# Mutating a nanobody against ribosome-binding factor A

The target is bacterial ribosome-binding factor A: MSLKSSKEKKFKENYKLFDSQPFKRSQRVSDSIRKEVASIFLFKVNDPRLKNITITNVILSDDLSNAKIFYSCLNSKDEAVAIEKALKKSKSFIRTMLGKSLNLKKIPNIAFFKDQF

The starting nanobody, numbered sequentially along its chain: EVQLVESGGRLVRTGGSLRLSCAASGFTSGIDEVGWFRQAPGKEREVVAAISVGDGSTWHADSVKGRFTISRDNAKNTVYLQMNSLKPEDTAVYYCAALVELRYTGAYKAYWGQGTQVTVSS

Structure prediction before any mutation:
């Protein structure tokens, strides 16, 4: 028995009423990835270096095959290198968690970029 | 600006019960998820339970399943952690954290409370 399908049906019904235009599908997927990556970092990843980062933006390719995920952090430059190593080690796990959460046929390849703000 | 304040931590006996509260104040943005974390002396911080504000779904760590229950009171804008059958290994500082979507940018950021001490005596 899958509880995911009933929750997904409720989300889909709401989005059908609000988001009827085709170009908004790419926006919806980007928005969902932004939320889900942040939730995975906070609640699923055990690496403490990834608990305090902010997910600022997701840029999705037109065919939805690649996602650029932008993050920011308030840490020193020494800790920024540690965060980059932690992201590299966690990428496969994060992509797997995204696939489960978003119920996508094809899960985008992901890459992390530090936001230059 | 969202501010999270934990309360309810105190000294209790083994086998006892305690309810922690996490009150959000200054709330002007949408809180998407709230979780409870704990950090015992000499150990890394760990997630205990989480609740999604939108649909009310919950998750609990295996170490606390059947003993701890996260819940939310929509009317009071407060998230609770009901802790039953407390053990000495539950002694820790308990933190709440909220995942918030920032209104104009759409960025997702975690906000943390200052923590409340729970001590379980033999």
């Amino acid at each position: 028995m899958s509880l995911k399908s009933s929750k997904e049906k409720k989300f889909k019904e709401n989005y059908k009423l609000f988001d009827s235009q085709p170009f908004k599908r790419s926006q919806r997927v980007s928005d969902s990835i932004r939320k889900e990556v942040a939730s995975i970092f906070l609640f699923k990843v055990n690496d403490p270096r990834l608990k305090n980062i902010t997910i600022t933006n997701v840029i999705l390719s037109d065919d939805l095959s690649n996602a650029k995920i932008f993050y920011s952090c308030l840490n020193s430059k020494d800790e920024a290198v540690a965060i980059e190593k932690a992201l590299k080690k966690s990428k496969s796990f994060i992509r797997t968690m995204l696939g489960k959460s978003l119920n996508l046929k094809k899960i985008p390849n992901i890459a992390f970029f530090k936001d230059q703000f | 600006e969202v501010q999270l304040v934990e309360s309810g931590g105190r000294l209790v006996r083994t086998g006892g019960s305690l309810r922690l509260s996490c009150a959000a104040s200054g709330f002007t943005s949408g809180i998407d998820e709230v979780g409870w974390f704990r950090q015992a002396p000499g150990k890394e911080r760990e997630v205990v339970a989480a609740i999604s504000v939108g649909d009310g779904s919950t998750w609990h760590a295996d170490s606390v399943k059947g003993r701890f229950t996260i819940s939310r009171d929509n009317a009071k804008n407060t998230v609770y952690l009901q802790m039953n059958s407390l053990k000495p290994e539950d002694t820790a500082v308990y933190y709440c954290a909220a995942l918030v979507e920032l209104r104009y940018t759409g960025a997702y950021k975690a906000y943390w409370g200052q923590g409340t001490q729970v001590t379980v005596s033999s």

All structures and binding effects here come from computation, not from experiment.

## 1. D32Y

Let's talk about D32Y, which replaces a CDR1 aspartate resting against the target's Lys35. It is predicted to hurt binding. The variant has no reliable docked position, perhaps because tyrosine adds bulk and removes a negative charge beside the lysine.

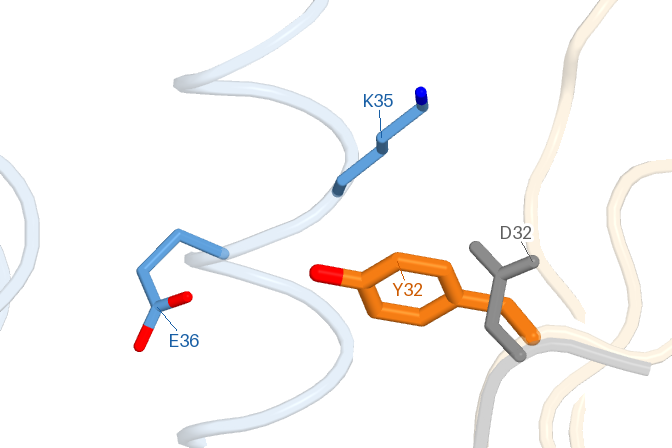
D32Y, with the old side chain in gray, the new one in orange, and target Lys35 and Glu36 in blue. Each close-up shows one of several predicted models, with close polar atoms joined by dashes; only those that persist from model to model count as bonds in the text.

## 2. E33Y

Glu33 in CDR1 hydrogen-bonds to target Ser39 and lies against Phe43. Of the incumbent (the best design so far, here the start) and the E33Y variant, the better predicted binder is the incumbent. The variant's placement is uncertain; a rigid ring may not fit where flexible glutamate does.

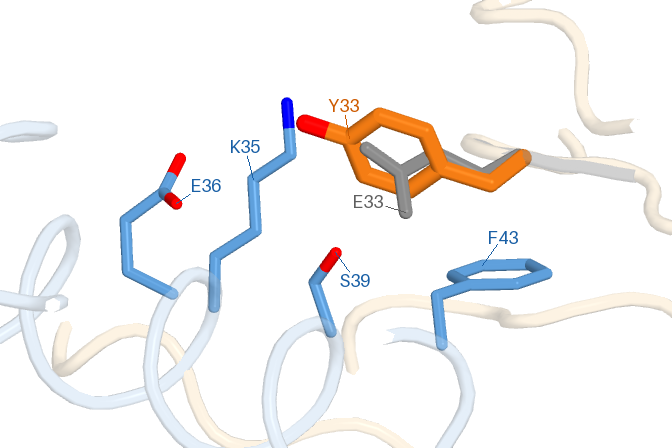
E33Y laid onto the incumbent's pose, with target Lys35, Glu36, Ser39 and Phe43.

## 3. Y108W

Tyr108 in CDR3 lies along the target's helical Arg34, Lys35 and Ala38, and shares a backbone hydrogen bond with strand residue Ile55. A note on Y108W: it weakens predicted affinity. No convincing complex emerges, so the larger indole may be too much for this site.

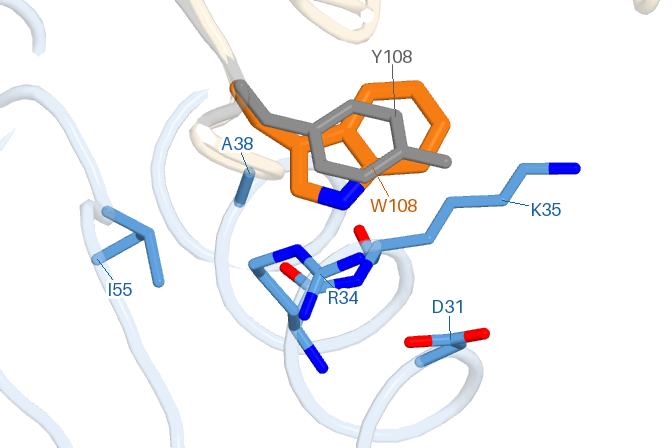
Y108W laid onto the incumbent's pose, near target Arg34, Lys35, Ala38 and Ile55.

## 4. G35Q

Consider G35Q, at a CDR1 glycine that only grazes target Phe43. Predicted binding is about the same, so the incumbent stays.

Gln35 now presses on Phe43 and the pose shifts. Binder Arg45 gains a hydrogen bond to target Asn46, while binder Ala97 and Leu99 reach target Phe43 and Lys35, respectively. But binder Glu33 lets go of Ser39 and Phe43, and binder Phe37 leaves target Leu42. Gains and losses seem to cancel.

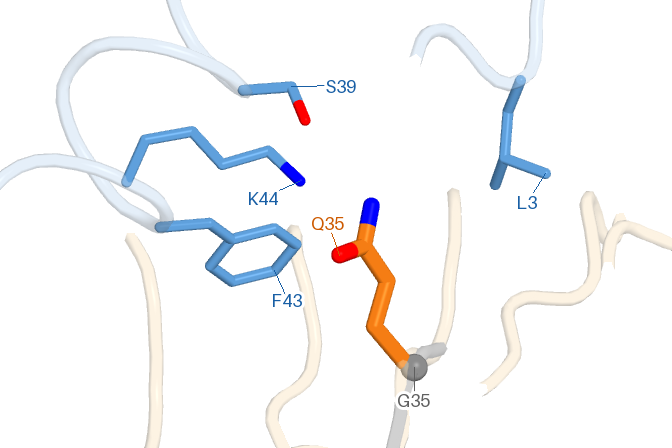
G35Q, with the old binder laid onto the new pose, near target Ser39, Phe43 and Lys44.

## 5. Y108Q

Y108Q removes the binder's ring from target Arg34, Lys35 and Ala38. Between this variant and the incumbent, the prediction favors the incumbent. The variant cannot be placed with confidence. Since tryptophan also loses, the site may need a ring of about tyrosine's size.

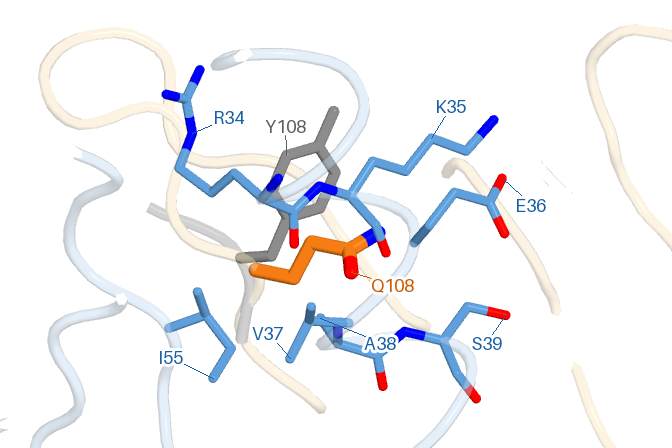
Y108Q laid onto the incumbent's pose, near target Arg34, Lys35, Ala38 and Ile55.

## 6. L99Y

Leu99 in CDR3 nestles against target Ala38, Ser39 and Leu42. As for L99Y, it lowers computed affinity. There is no dependable pose to inspect, but a long, polar-tipped ring could crowd this face of the helix.

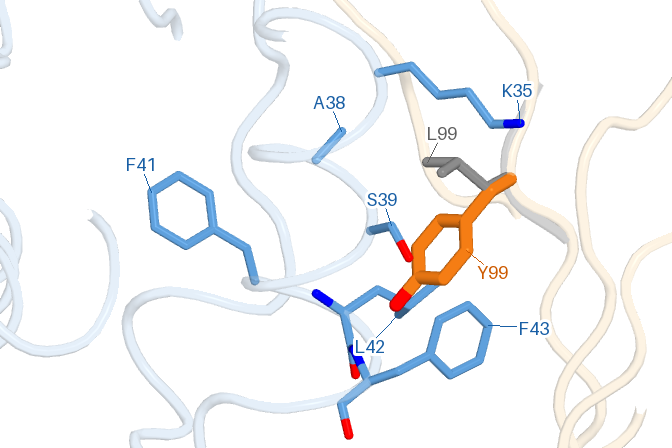
L99Y laid onto the incumbent's pose, near target Ala38, Ser39 and Leu42.

## 7. L99V

Now take L99V, which shortens the same binder leucine facing target Ala38, Ser39 and Leu42. It hurts modelled binding and leaves the docking unresolved. Valine may fall short where tyrosine is too large, suggesting that shape matters as well as hydrophobicity.

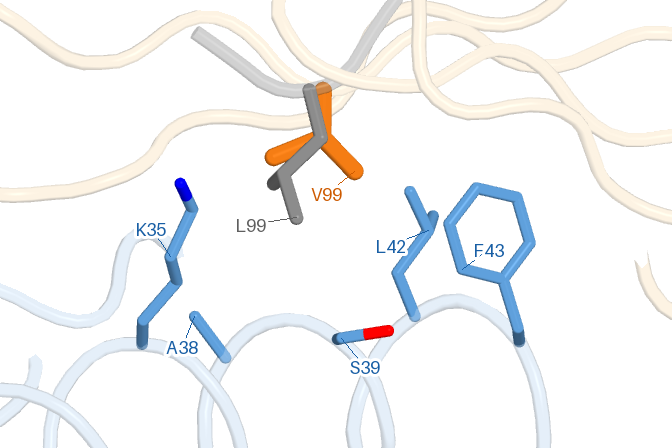
L99V near target Ala38, Ser39 and Leu42.

## 8. D55S

Asp55 in CDR2 has no lasting contact with the target. Of the incumbent and the D55S variant, the better predicted binder is the variant, by far, and it becomes the incumbent. Ser55 makes no lasting contact either, so contacts at this position do not explain the gain. An indirect effect of charge or loop shape is possible.

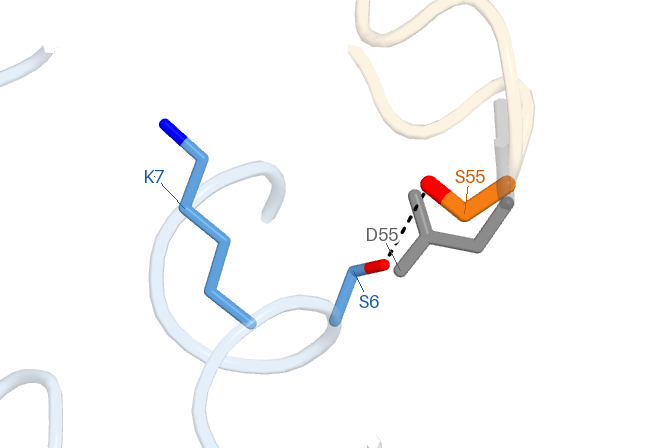
D55S with target Ser6 and Lys7.

## 9. V34M

With D55S carried forward, V34M lengthens a CDR1 valine that merely brushes target Phe43. The result: much weaker predicted affinity.

Met34 also hardly reaches Phe43. Binder Leu99 gains contact with target Leu42, but binder Asp32 loses the salt bridge to target Lys35 that it makes in the new incumbent. The larger side chain may disturb how CDR1 sits.

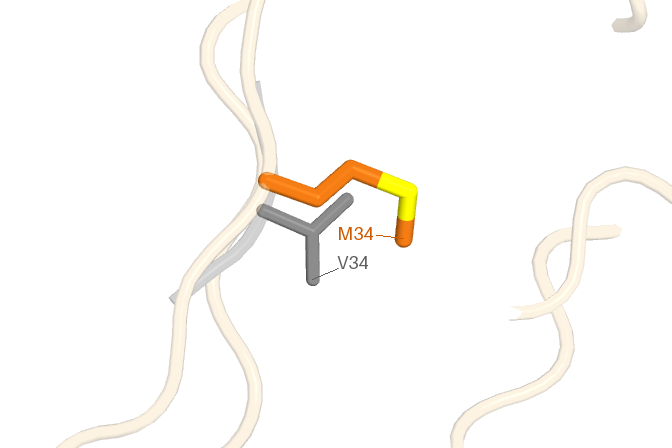
V34M, with no target residue close enough to draw.

## 10. K109Q

Let's talk about K109Q, which neutralizes a CDR3 lysine lying against target Thr54. It is predicted to hurt binding badly, and no trustworthy pose remains. Glutamine may lack the reach of lysine's long carbon chain, though the lost charge could also matter.

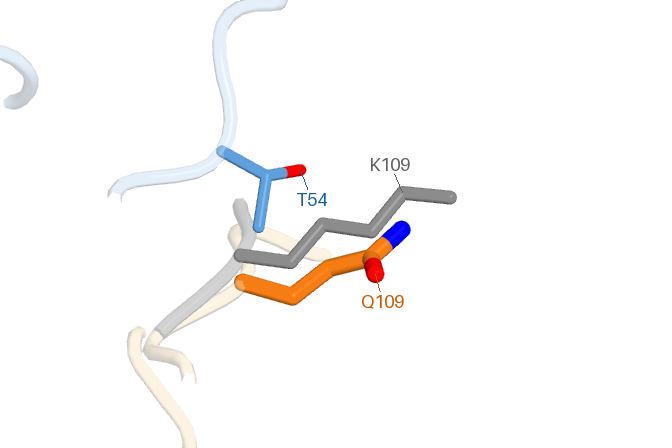
K109Q beside target Thr54.

## 11. V34L

V34L enlarges binder Val34, at the fringe of target Phe43. Of the two designs, the incumbent is expected to bind far better. The variant finds no clear seat on the target. Together with methionine, this suggests that a compact residue here supports the loop's shape.

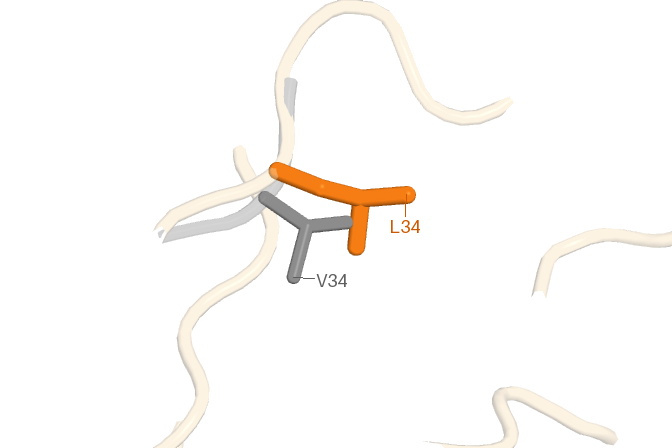
V34L, with no target residue near enough to show.

## 12. G35A

G35A adds a methyl group to binder Gly35, which just skims target Phe43. A note on this mutation: it sharply weakens predicted affinity, leaving the complex ill-defined. Simple crowding is an incomplete explanation, since the larger glutamine is tolerated, albeit with a shifted pose and without D55S.

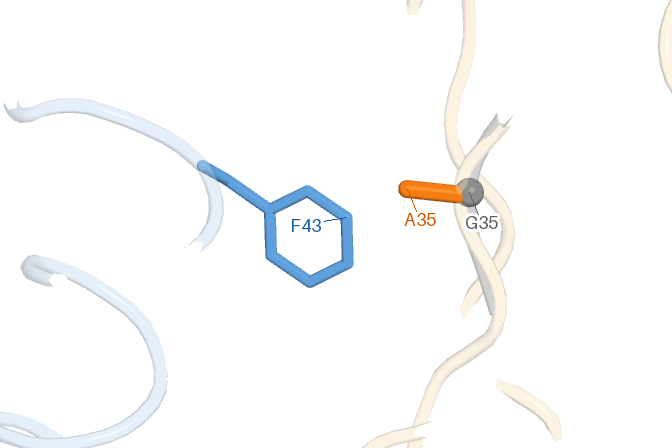
G35A laid onto the incumbent's pose, beside target Phe43.

## 13. A107G

Consider A107G, which strips away the CDR3 methyl group touching target Thr56. It greatly harms modelled binding. The variant has no reliable placement, plausibly because glycine both gives up that contact and loosens the loop next to binder Tyr108.

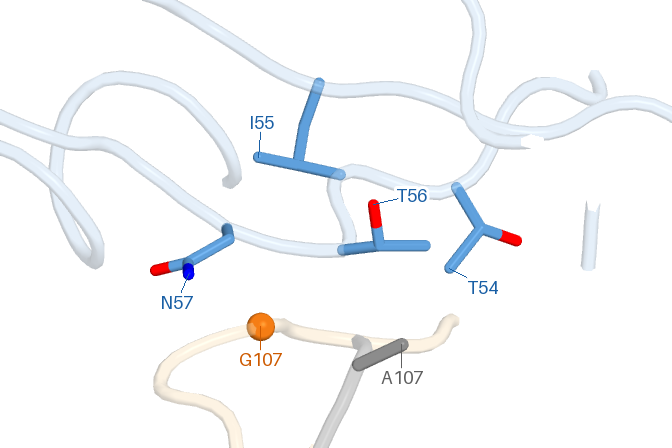
A107G with target Thr54, Ile55, Thr56 and Asn57.

## 14. D32W

Binder Asp32 leans on target Lys35 and forms a salt bridge with it. Between the incumbent and D32W, the better predicted binder is the incumbent. Trp32 still touches Lys35 in a shifted pose, but cannot pair with its charge. As with tyrosine, a ring seems a poor trade for the acid.

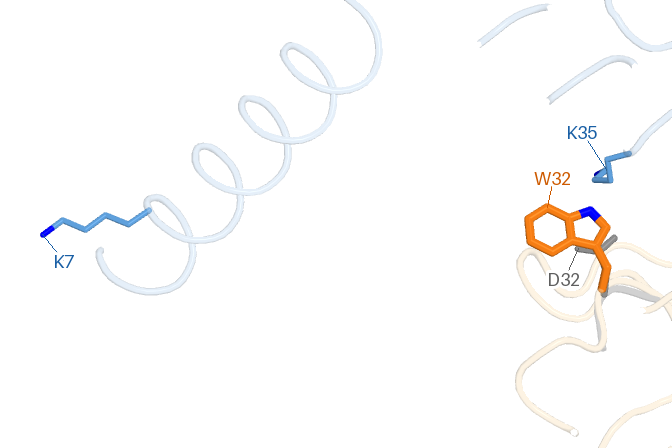
D32W with target Lys7 and Lys35.

## 15. E33S

E33S shortens the binder glutamate that touches target Phe43 and hydrogen-bonds to Ser39. The result: weaker computed affinity. Ser33 keeps the Phe43 contact but not the hydrogen bond, probably because its hydroxyl cannot reach far enough.

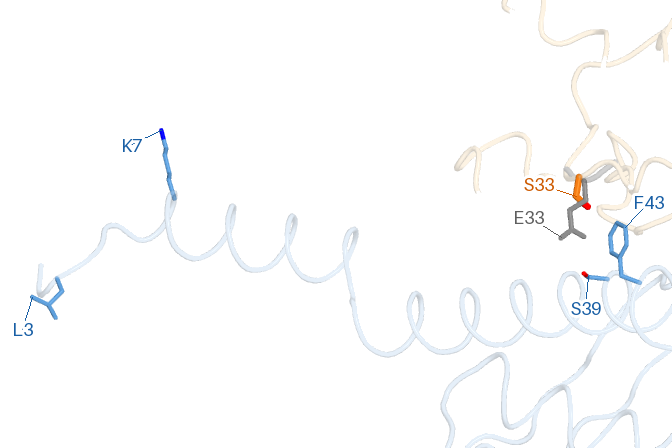
E33S with target Leu3, Lys7, Ser39 and Phe43.

## 16. E33M

Now take E33M, which offers target Ser39 and Phe43 a nonpolar side chain of roughly glutamate's length. It severely hurts predicted binding. Met33 contacts Phe43, but the bond to Ser39 is gone. Length alone appears insufficient without a suitable polar tip.

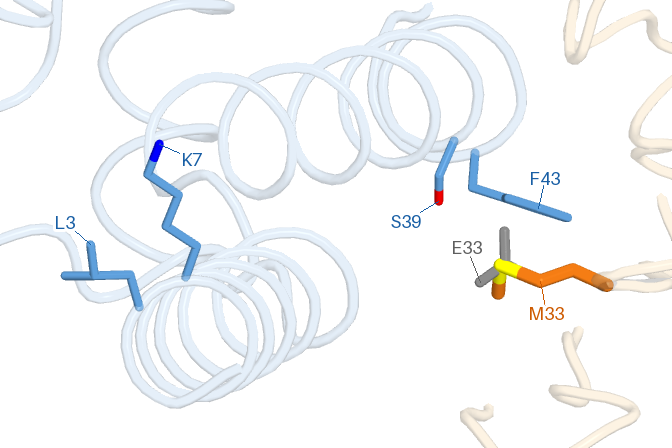
E33M with target Leu3, Lys7, Ser39 and Phe43.

## 17. A110P

Ala110 in CDR3 touches target Leu42. Of the incumbent and the A110P variant, the better predicted binder is the variant, which takes over.

Pro110 keeps Leu42 and also meets the target's loop residues Asn52 and Ile53. Binder Ala97 gains contact with Leu42, and framework Trp112 adds a hydrogen bond to the backbone of target Lys51. The compact ring probably fills space while stiffening the end of CDR3.

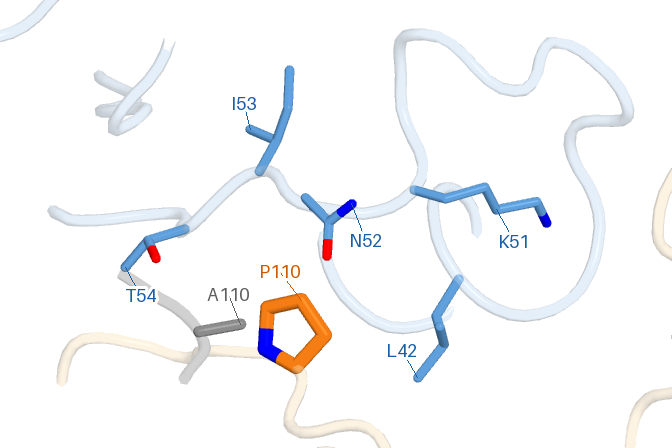
A110P near target Leu42, Lys51, Asn52 and Ile53.

## 18. P110L

P110L replaces the binder's new proline, which sits against target Leu42, Asn52 and Ile53. A note on this swap: it greatly weakens predicted affinity. No credible pose results. Leucine is hydrophobic too, so proline's advantage likely lies in its compactness or its constrained backbone.

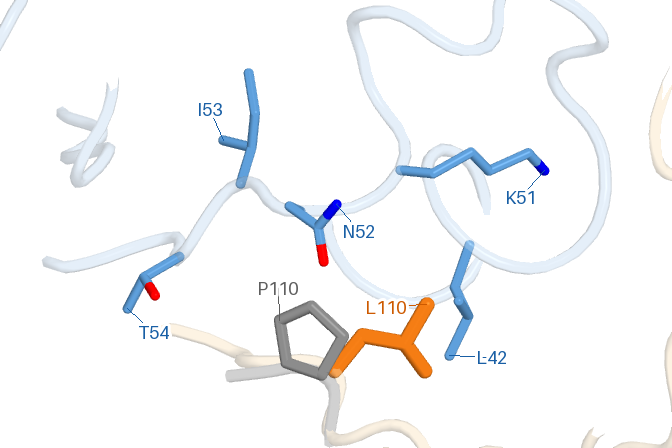
P110L laid onto the incumbent's pose, near target Leu42, Lys51, Asn52 and Ile53.

## What this target wants

The best design is D55S+A110P, predicted to bind far better than the start, with a confidently modelled interface: EVQLVESGGRLVRTGGSLRLSCAASGFTSGIDEVGWFRQAPGKEREVVAAISVGSGSTWHADSVKGRFTISRDNAKNTVYLQMNSLKPEDTAVYYCAALVELRYTGAYKPYWGQGTQVTVSS

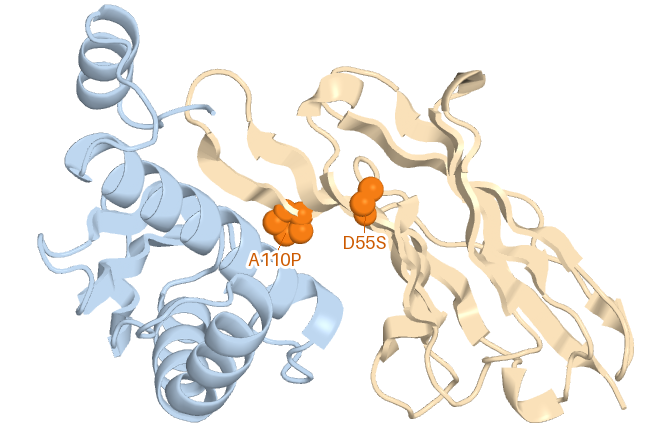
The final complex, with the target in pale blue, the binder in pale orange and the D55S+A110P side chains as orange spheres.

The predictions favor a binder that covers the target's hydrophobic Leu42 and Phe43, here using Phe37, Ala50, Ala97, Pro110 and Trp112. Along the same helix, they favor aspartate at binder position 32 to pair with Lys35, glutamate at 33 to reach Ser39, leucine at 99 and tyrosine at 108. Binder Ala107 and Lys109 hold the neighboring target strand at Thr56 and Thr54, and proline at 110 extends the contact into the adjoining loop. Serine is strongly preferred to aspartate at binder position 55, for reasons its contacts do not reveal.

The predictions argue against aromatic rings at binder positions 32, 33 and 99, larger residues at 34, alanine at 35 and leucine at 110. They also disfavor trimming the side chains at 99, 107 or 109, replacing Tyr108, or giving up the hydrogen bond to target Ser39.